# Substitutions in a nanobody against a Thermoprotei nucleotidyl transferase domain protein

The target was a polymerase nucleotidyl transferase domain-containing protein from Thermoprotei.

Target sequence: MSSGVEYFIERTEKRKKYFVKYKDYCRLIKRELTKKFGSVRVIVFGSTVRGDYNPALSDIDILVVTSRKLSSRERAAIINFIRNKIIRDPEAPFEIHIASEKEHREWYKKFIDKQIEI

Starting nanobody, numbered sequentially along the chain: QVQLVESGGGLVQAGGTLKLSCAASGSISSFIILAWYRQAPGKQRELVASIVGRRSTNYADSVKGRFTISKDNAENTLYLRMNSLKPEDTAVYYCKAIRLRGDTPYAYWGQGTQVTVSS

The two are predicted to dock like this:
Amino acid sequence: MSSGVEYFIERTEKRKKYFVKYKDYCRLIKRELTKKFGSVRVIVFGSTVRGDYNPALSDIDILVVTSRKLSSRERAAIINFIRNKIIRDPEAPFEIHIASEKEHREWYKKFIDKQIEI
Amino acid sequence: QVQLVESGGGLVQAGGTLKLSCAASGSISSFIILAWYRQAPGKQRELVASIVGRRSTNYADSVKGRFTISKDNAENTLYLRMNSLKPEDTAVYYCKAIRLRGDTPYAYWGQGTQVTVSS
């Protein structure tokens, strides 16, 4: 029990800064993606935006919206760039989604209760 | 090619609880969106709750705090636990799942399960 509680506390401490400052991290992501890949929109949704997150358990859900539909290889390149060049922390709680404008309108926006655009 | 089958509906008194299940014929972890909809007689089908990605749960305002969406990847099943049921919750409940095949999203619907809440 105490080692399980210690894990939870440590995980919370490692991840908490990302939730508290999520807008700053997402602005950094948008800026660096724009430099590398051209203009994109960055939308954040889920428990982080609602404010009911648990730092140890929750994800920070990010939707990167592109002007055109990207291939699986192109999407992987963006995700890898975010994780390996921008954030560079395997403990960071980001879940990254890539969608075209059409896919955002048709498939994501309808299912999300609260979102903000960075 | 993916089948979704709802179960767990029925007749319950106001204030009661039901747990709906939606069994998928394929891996539920492959879906980017899982959702419950409902349609009351004479009304349009409405979104009740969703899971986007791994863990992002979302709820219609009318059910927030009373309903819980969850999934079990090992059982390939999506759930909706409905507490504090009201007559206004009476509807046919449908599950919906969205998966990318390559770069294209495909939507799949179940056939629905009836929930009737009596006063």

All structures and outcomes here were computed rather than measured, and real binding may differ.

## 1. Ser50→Gly + Arg54→Ile

With Ser50→Gly + Arg54→Ile, predicted binding worsened sharply. In CDR2 of the starting nanobody, Ser50 lay against target Phe111 and hydrogen-bonded to its backbone. Arg54 formed a salt bridge with target Asp59 and a backbone hydrogen bond to target Glu95. The mutant could not be placed reliably, and neither substitution could be blamed alone. The starting design remained the baseline.

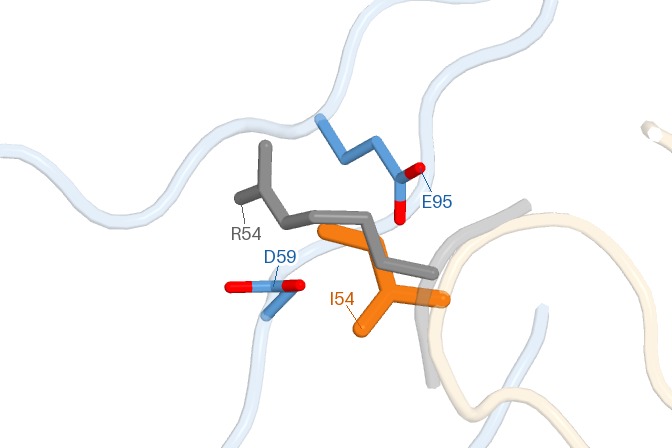
Arg54→Ile is shown with target Asp59 and Glu95, the old side chain in gray, the new in orange and target residues in blue. These views use one predicted model apiece and draw its polar contacts as dashes; the text goes by what most predictions agree on, which may be fewer bonds.

## 2. Thr57→Ile

The computed outcome of Thr57→Ile was a greatly destabilized complex. Thr57, in CDR2, had hydrogen-bonded to target Arg50 through its own backbone. Isoleucine retains those backbone atoms, so this contact did not explain why the mutant lacked a credible binding mode.

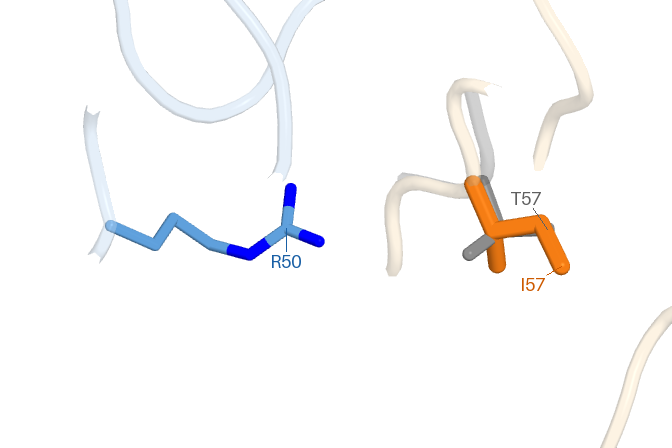
Thr57→Ile is shown beside target Arg50.

## 3. Val52→Leu + Ser56→Ala

The call for Val52→Leu + Ser56→Ala was that predicted binding went up. In CDR2, Val52 had touched target Phe45, Tyr108 and Phe111. Leucine kept the first two and traded Phe111 for target His97 and Ile112, while Ala56 rested on target Phe45 as serine had.

Elsewhere, nanobody Ile32 gained contact with target Trp107, while target Phe111 lost its packing with nanobody Ala35 and Tyr37 and its hydrogen bond from Ser50. A longer hydrophobic side chain and a less polar neighbor plausibly suited this aromatic patch, though their contributions were not separated. This mutant became the baseline.

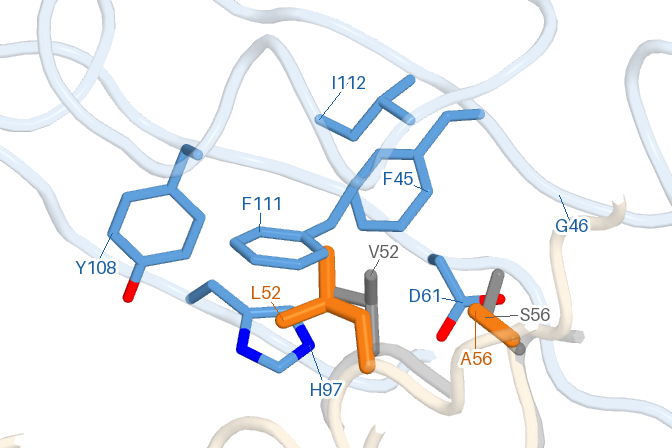
Val52→Leu + Ser56→Ala is shown among target residues including Phe45, His97, Tyr108, Phe111 and Ile112.

## 4. Asp103→Glu

When evaluated, Asp103→Glu neither helped nor hurt modelled binding appreciably. Asp103, in CDR3, had contacted target Lys69, Ser71 and Ser72 and formed a salt bridge with target Arg75. The longer glutamate kept hydrogen bonds to Lys69 and Ser72 but lost the salt bridge, the Ser71 contact and the bond to the Ser72 backbone, suggesting that these were dispensable. The baseline kept aspartate.

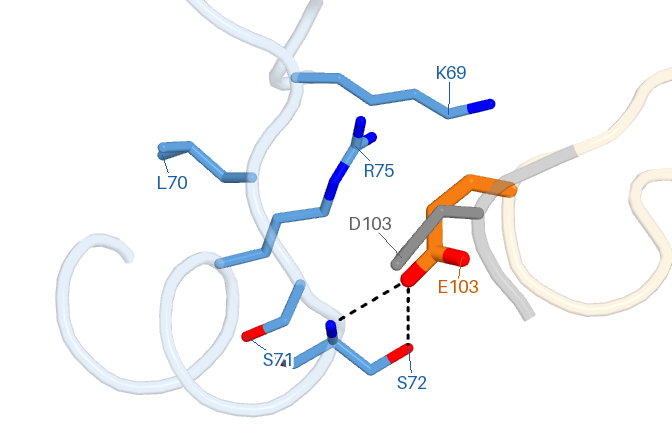
Asp103→Glu is shown with target Lys69, Leu70, Ser71, Ser72 and Arg75.

## 5. Arg54→Lys + Asn58→His

Arg54→Lys + Asn58→His was predicted to be a severe impairment. Nanobody Arg54 had engaged target Asp59 and Glu95, while Asn58 lay against target Phe111 and Asp113. Lysine preserves charge but lacks arginine's broad hydrogen-bonding group, and histidine is bulkier than asparagine. Either could have mattered, and no dependable structure emerged to distinguish them.

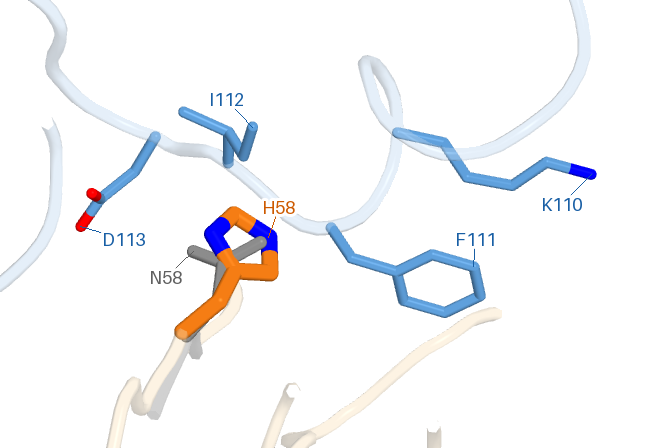
Asn58→His is shown with target Lys110, Phe111, Ile112 and Asp113.

## 6. Thr57→Asp + Asp103→Tyr

For Thr57→Asp + Asp103→Tyr, the expected consequence was much worse binding. In the baseline, Thr57 only grazed target Arg50 and Asp113, whereas Asp103 made polar contacts with target Lys69, Ser72 and Arg75. The mutant's position on the target was uncertain. The added charge in CDR2, the large ring in CDR3 or both may have been responsible.

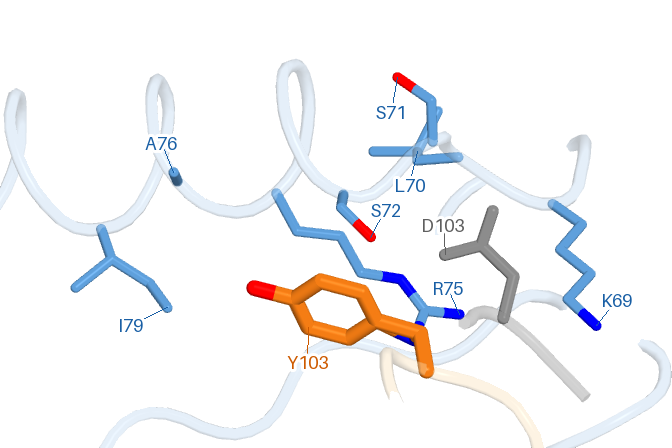
Asp103→Tyr is shown with target residues including Lys69, Ser71, Ser72 and Arg75.

## 7. Leu52→Gly

Leu52→Gly strongly destabilized the modelled complex. Leucine had reached from CDR2 to target Phe45, His97, Tyr108 and Ile112. Glycine has no side chain to cover this surface, and no convincing arrangement was found for the mutant, suggesting that hydrophobic bulk here anchored the loop.

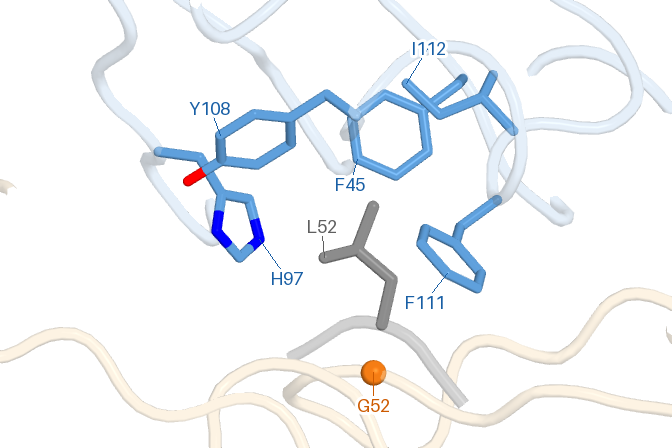
Leu52→Gly is overlaid on the baseline pose with target Phe45, His97, Tyr108, Phe111 and Ile112.

## 8. Ser50→Thr + Gly53→Asn

For Ser50→Thr + Gly53→Asn, predicted binding was far down. Nanobody Ser50 had sat against target Phe111, and Gly53 had lightly brushed target Glu95 and His97. Both substitutions added volume to CDR2 and may have crowded the interface, but without a reliable complex this remained an inference.

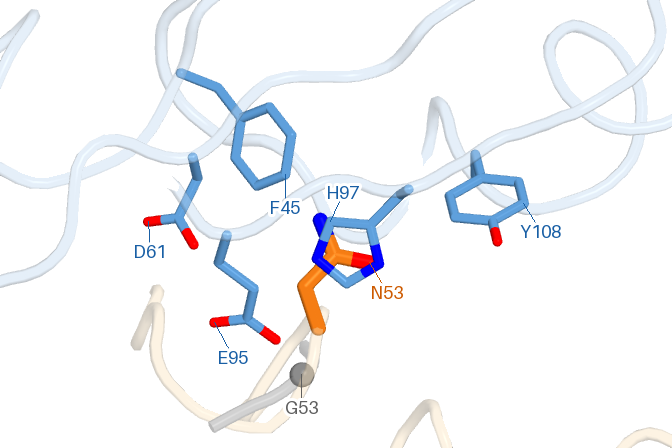
Gly53→Asn is overlaid on the baseline pose with target Phe45, Asp61, Glu95, His97 and Tyr108.

## 9. Arg54→Tyr

On evaluation, Arg54→Tyr badly hurt computed binding. Arginine had paired with target Asp59 while lying along target Glu95. A neutral aromatic ring cannot form that salt bridge, which may be why the mutant found no well-defined place on the target.

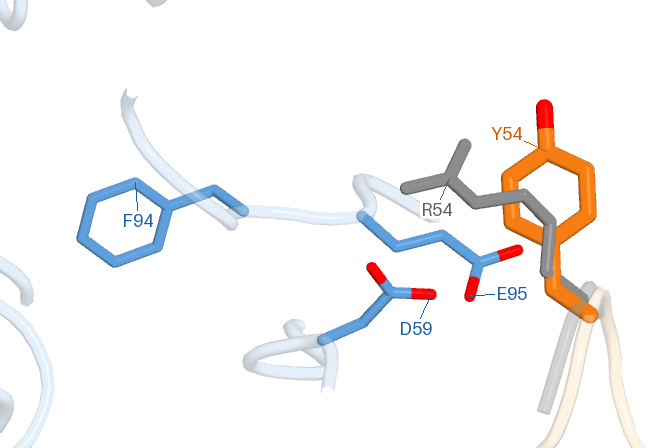
Arg54→Tyr is shown with target Asp59, Phe94 and Glu95.

## 10. Ser50→Thr

Ser50→Thr alone was a large predicted impairment. Serine had fitted against target Phe111, and one extra methyl group left the binding mode unresolved, implying little spare room. This substitution could have sufficed to spoil mutant 8, so the effect of Gly53→Asn remained unknown.

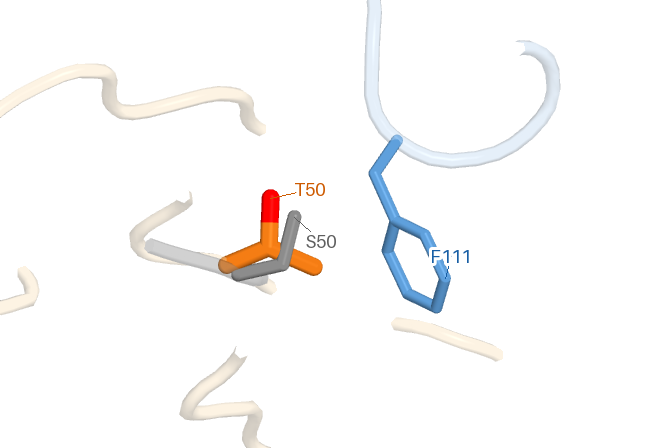
Ser50→Thr is shown beside target Phe111.

## 11. Leu100→Ile + Gly102→Glu

With Leu100→Ile + Gly102→Glu, predicted binding held roughly steady. In CDR3, isoleucine preserved leucine's hydrophobic contact with target Trp107. Gly102 had scarcely reached target Ser72, and glutamate found no consistent partner. Little seemed gained or lost, and neither substitution was carried forward.

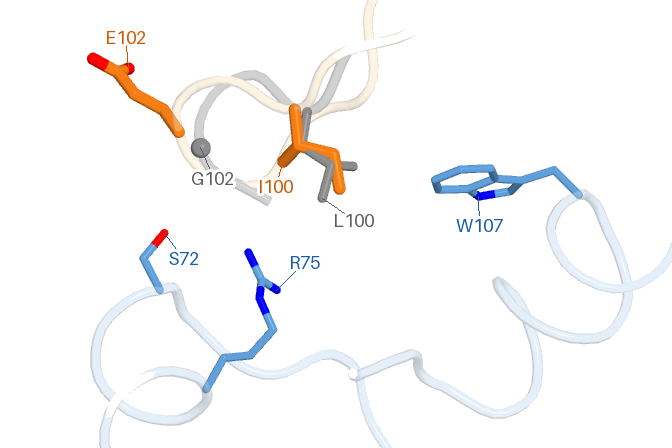
Leu100→Ile + Gly102→Glu is shown with target Ser72, Arg75 and Trp107.

## 12. Arg54→Ser

The expected outcome of Arg54→Ser was a far less stable complex. Serine offers neither the charge nor the reach with which arginine met target Asp59 and Glu95, and the mutant could not be positioned with confidence. Since small serine and large tyrosine both fared poorly, losing arginine was a likelier cause than crowding.

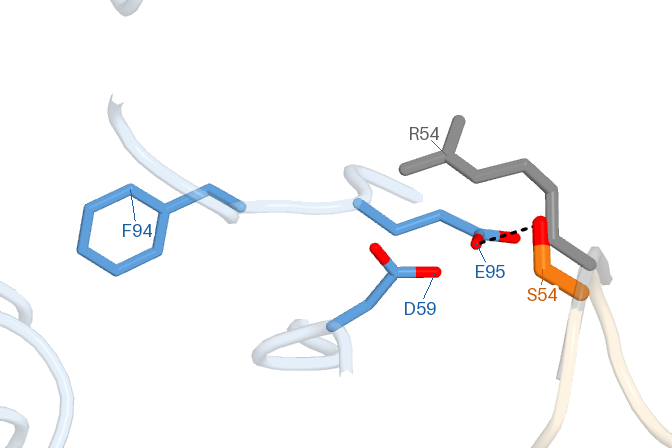
Arg54→Ser is shown with target Asp59, Phe94 and Glu95.

## 13. Asn58→Lys

The call for Asn58→Lys was a rise in predicted binding. Lysine kept this CDR2 position's contacts with target Phe111 and Asp113, and also reached target Lys110, hydrogen-bonding to its backbone. Its length and its positive charge near Asp113 probably helped. Nanobody Leu52 meanwhile regained target Phe111 and lost His97. This mutant became the baseline.

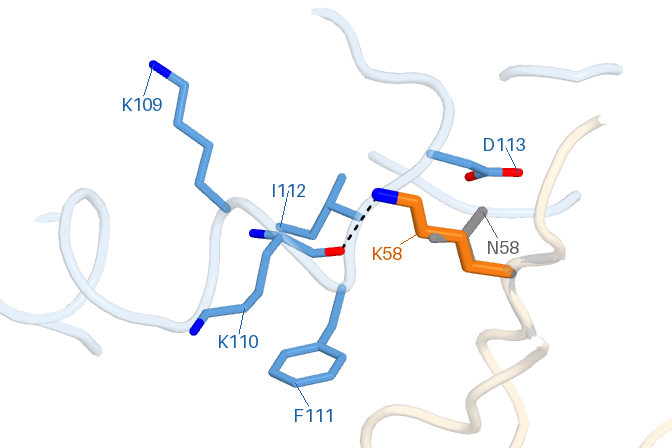
Asn58→Lys is shown with target Lys109 through Asp113.

## 14. Arg55→Phe

Arg55→Phe was evaluated and hurt modelled binding. Arg55, in CDR2, had formed a salt bridge with target Asp59 and a hydrogen bond to the backbone of target Leu57. Phenylalanine merely leaned on target Ser58 and Asp59, apparently a poor exchange on this polar loop. Arginine was retained.

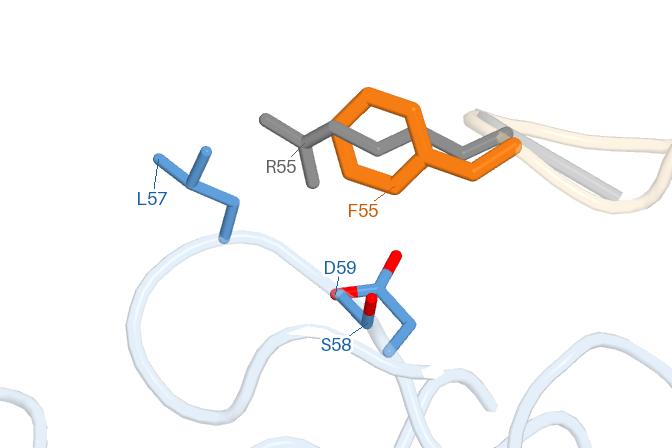
Arg55→Phe is shown with target Leu57, Ser58 and Asp59.

## 15. Lys58→Glu

Lys58→Glu was computed to be a major impairment. Glutamate cannot donate lysine's hydrogen bond to the backbone of target Lys110, and it would bring negative charge near target Asp113. Repulsion was a reasonable explanation, although no trustworthy structure was available to support it.

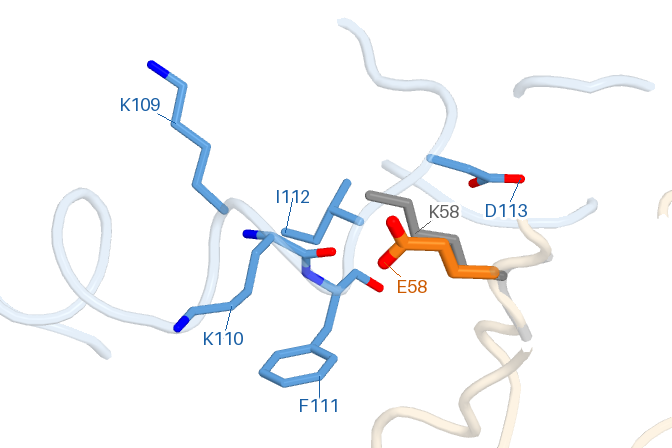
Lys58→Glu is overlaid on the baseline pose with target Lys109 through Asp113.

## 16. Pro105→Phe

With Pro105→Phe, predicted binding improved greatly. In CDR3, proline had touched only target Trp107, whereas phenylalanine spanned target Glu103, Trp107 and Tyr108. The broad ring probably covered this partly aromatic helical surface more fully.

Nanobody Ile32 shifted from target Trp107 to Tyr108, and nanobody Leu52 recovered target His97. The gain came even though nanobody Leu100 left target Trp107, Asp103 lost its packing against target Lys69, and nanobody Lys96 approached the like-charged target Lys110. The substitution was kept.

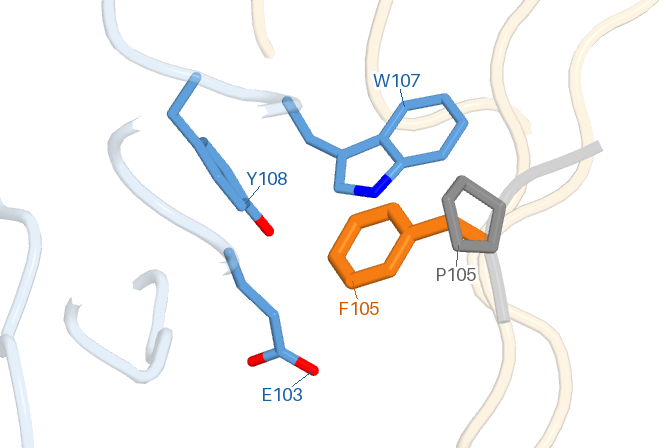
Pro105→Phe is shown with target Glu103, Trp107 and Tyr108.

## The final design and the target's preferences

The best design carried Val52→Leu + Ser56→Ala + Asn58→Lys + Pro105→Phe. It was predicted to bind far better than the starting nanobody, with a confidently modelled interface.

Final sequence: QVQLVESGGGLVQAGGTLKLSCAASGSISSFIILAWYRQAPGKQRELVASILGRRATKYADSVKGRFTISKDNAENTLYLRMNSLKPEDTAVYYCKAIRLRGDTFYAYWGQGTQVTVSS

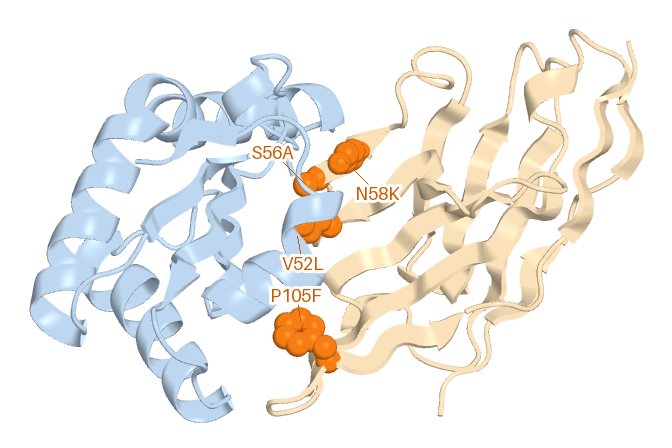
The final complex is shown with the target in pale blue, the nanobody in pale orange and the substituted side chains as orange spheres.

The predictions favored hydrophobic coverage of target Phe45, Trp107, Tyr108 and Phe111. The nanobody supplied it through leucine at 52, introduced with alanine at 56, and an aromatic ring at 105, supported by Ile32, Ile33, Leu47, Ile98 and Ala107. Around that patch they favored long, positive side chains: Arg54 facing target Asp59 and Glu95, Arg55 facing target Asp59, and Lys58 reaching the target backbone at Lys110.

Glutamate at nanobody position 103 and the pair Ile100 and Glu102 were tolerated without clear benefit. The predictions argued against removing the side chain at 52, replacing either arginine with a neutral residue, making 58 acidic, or introducing threonine at 50 or isoleucine at 57.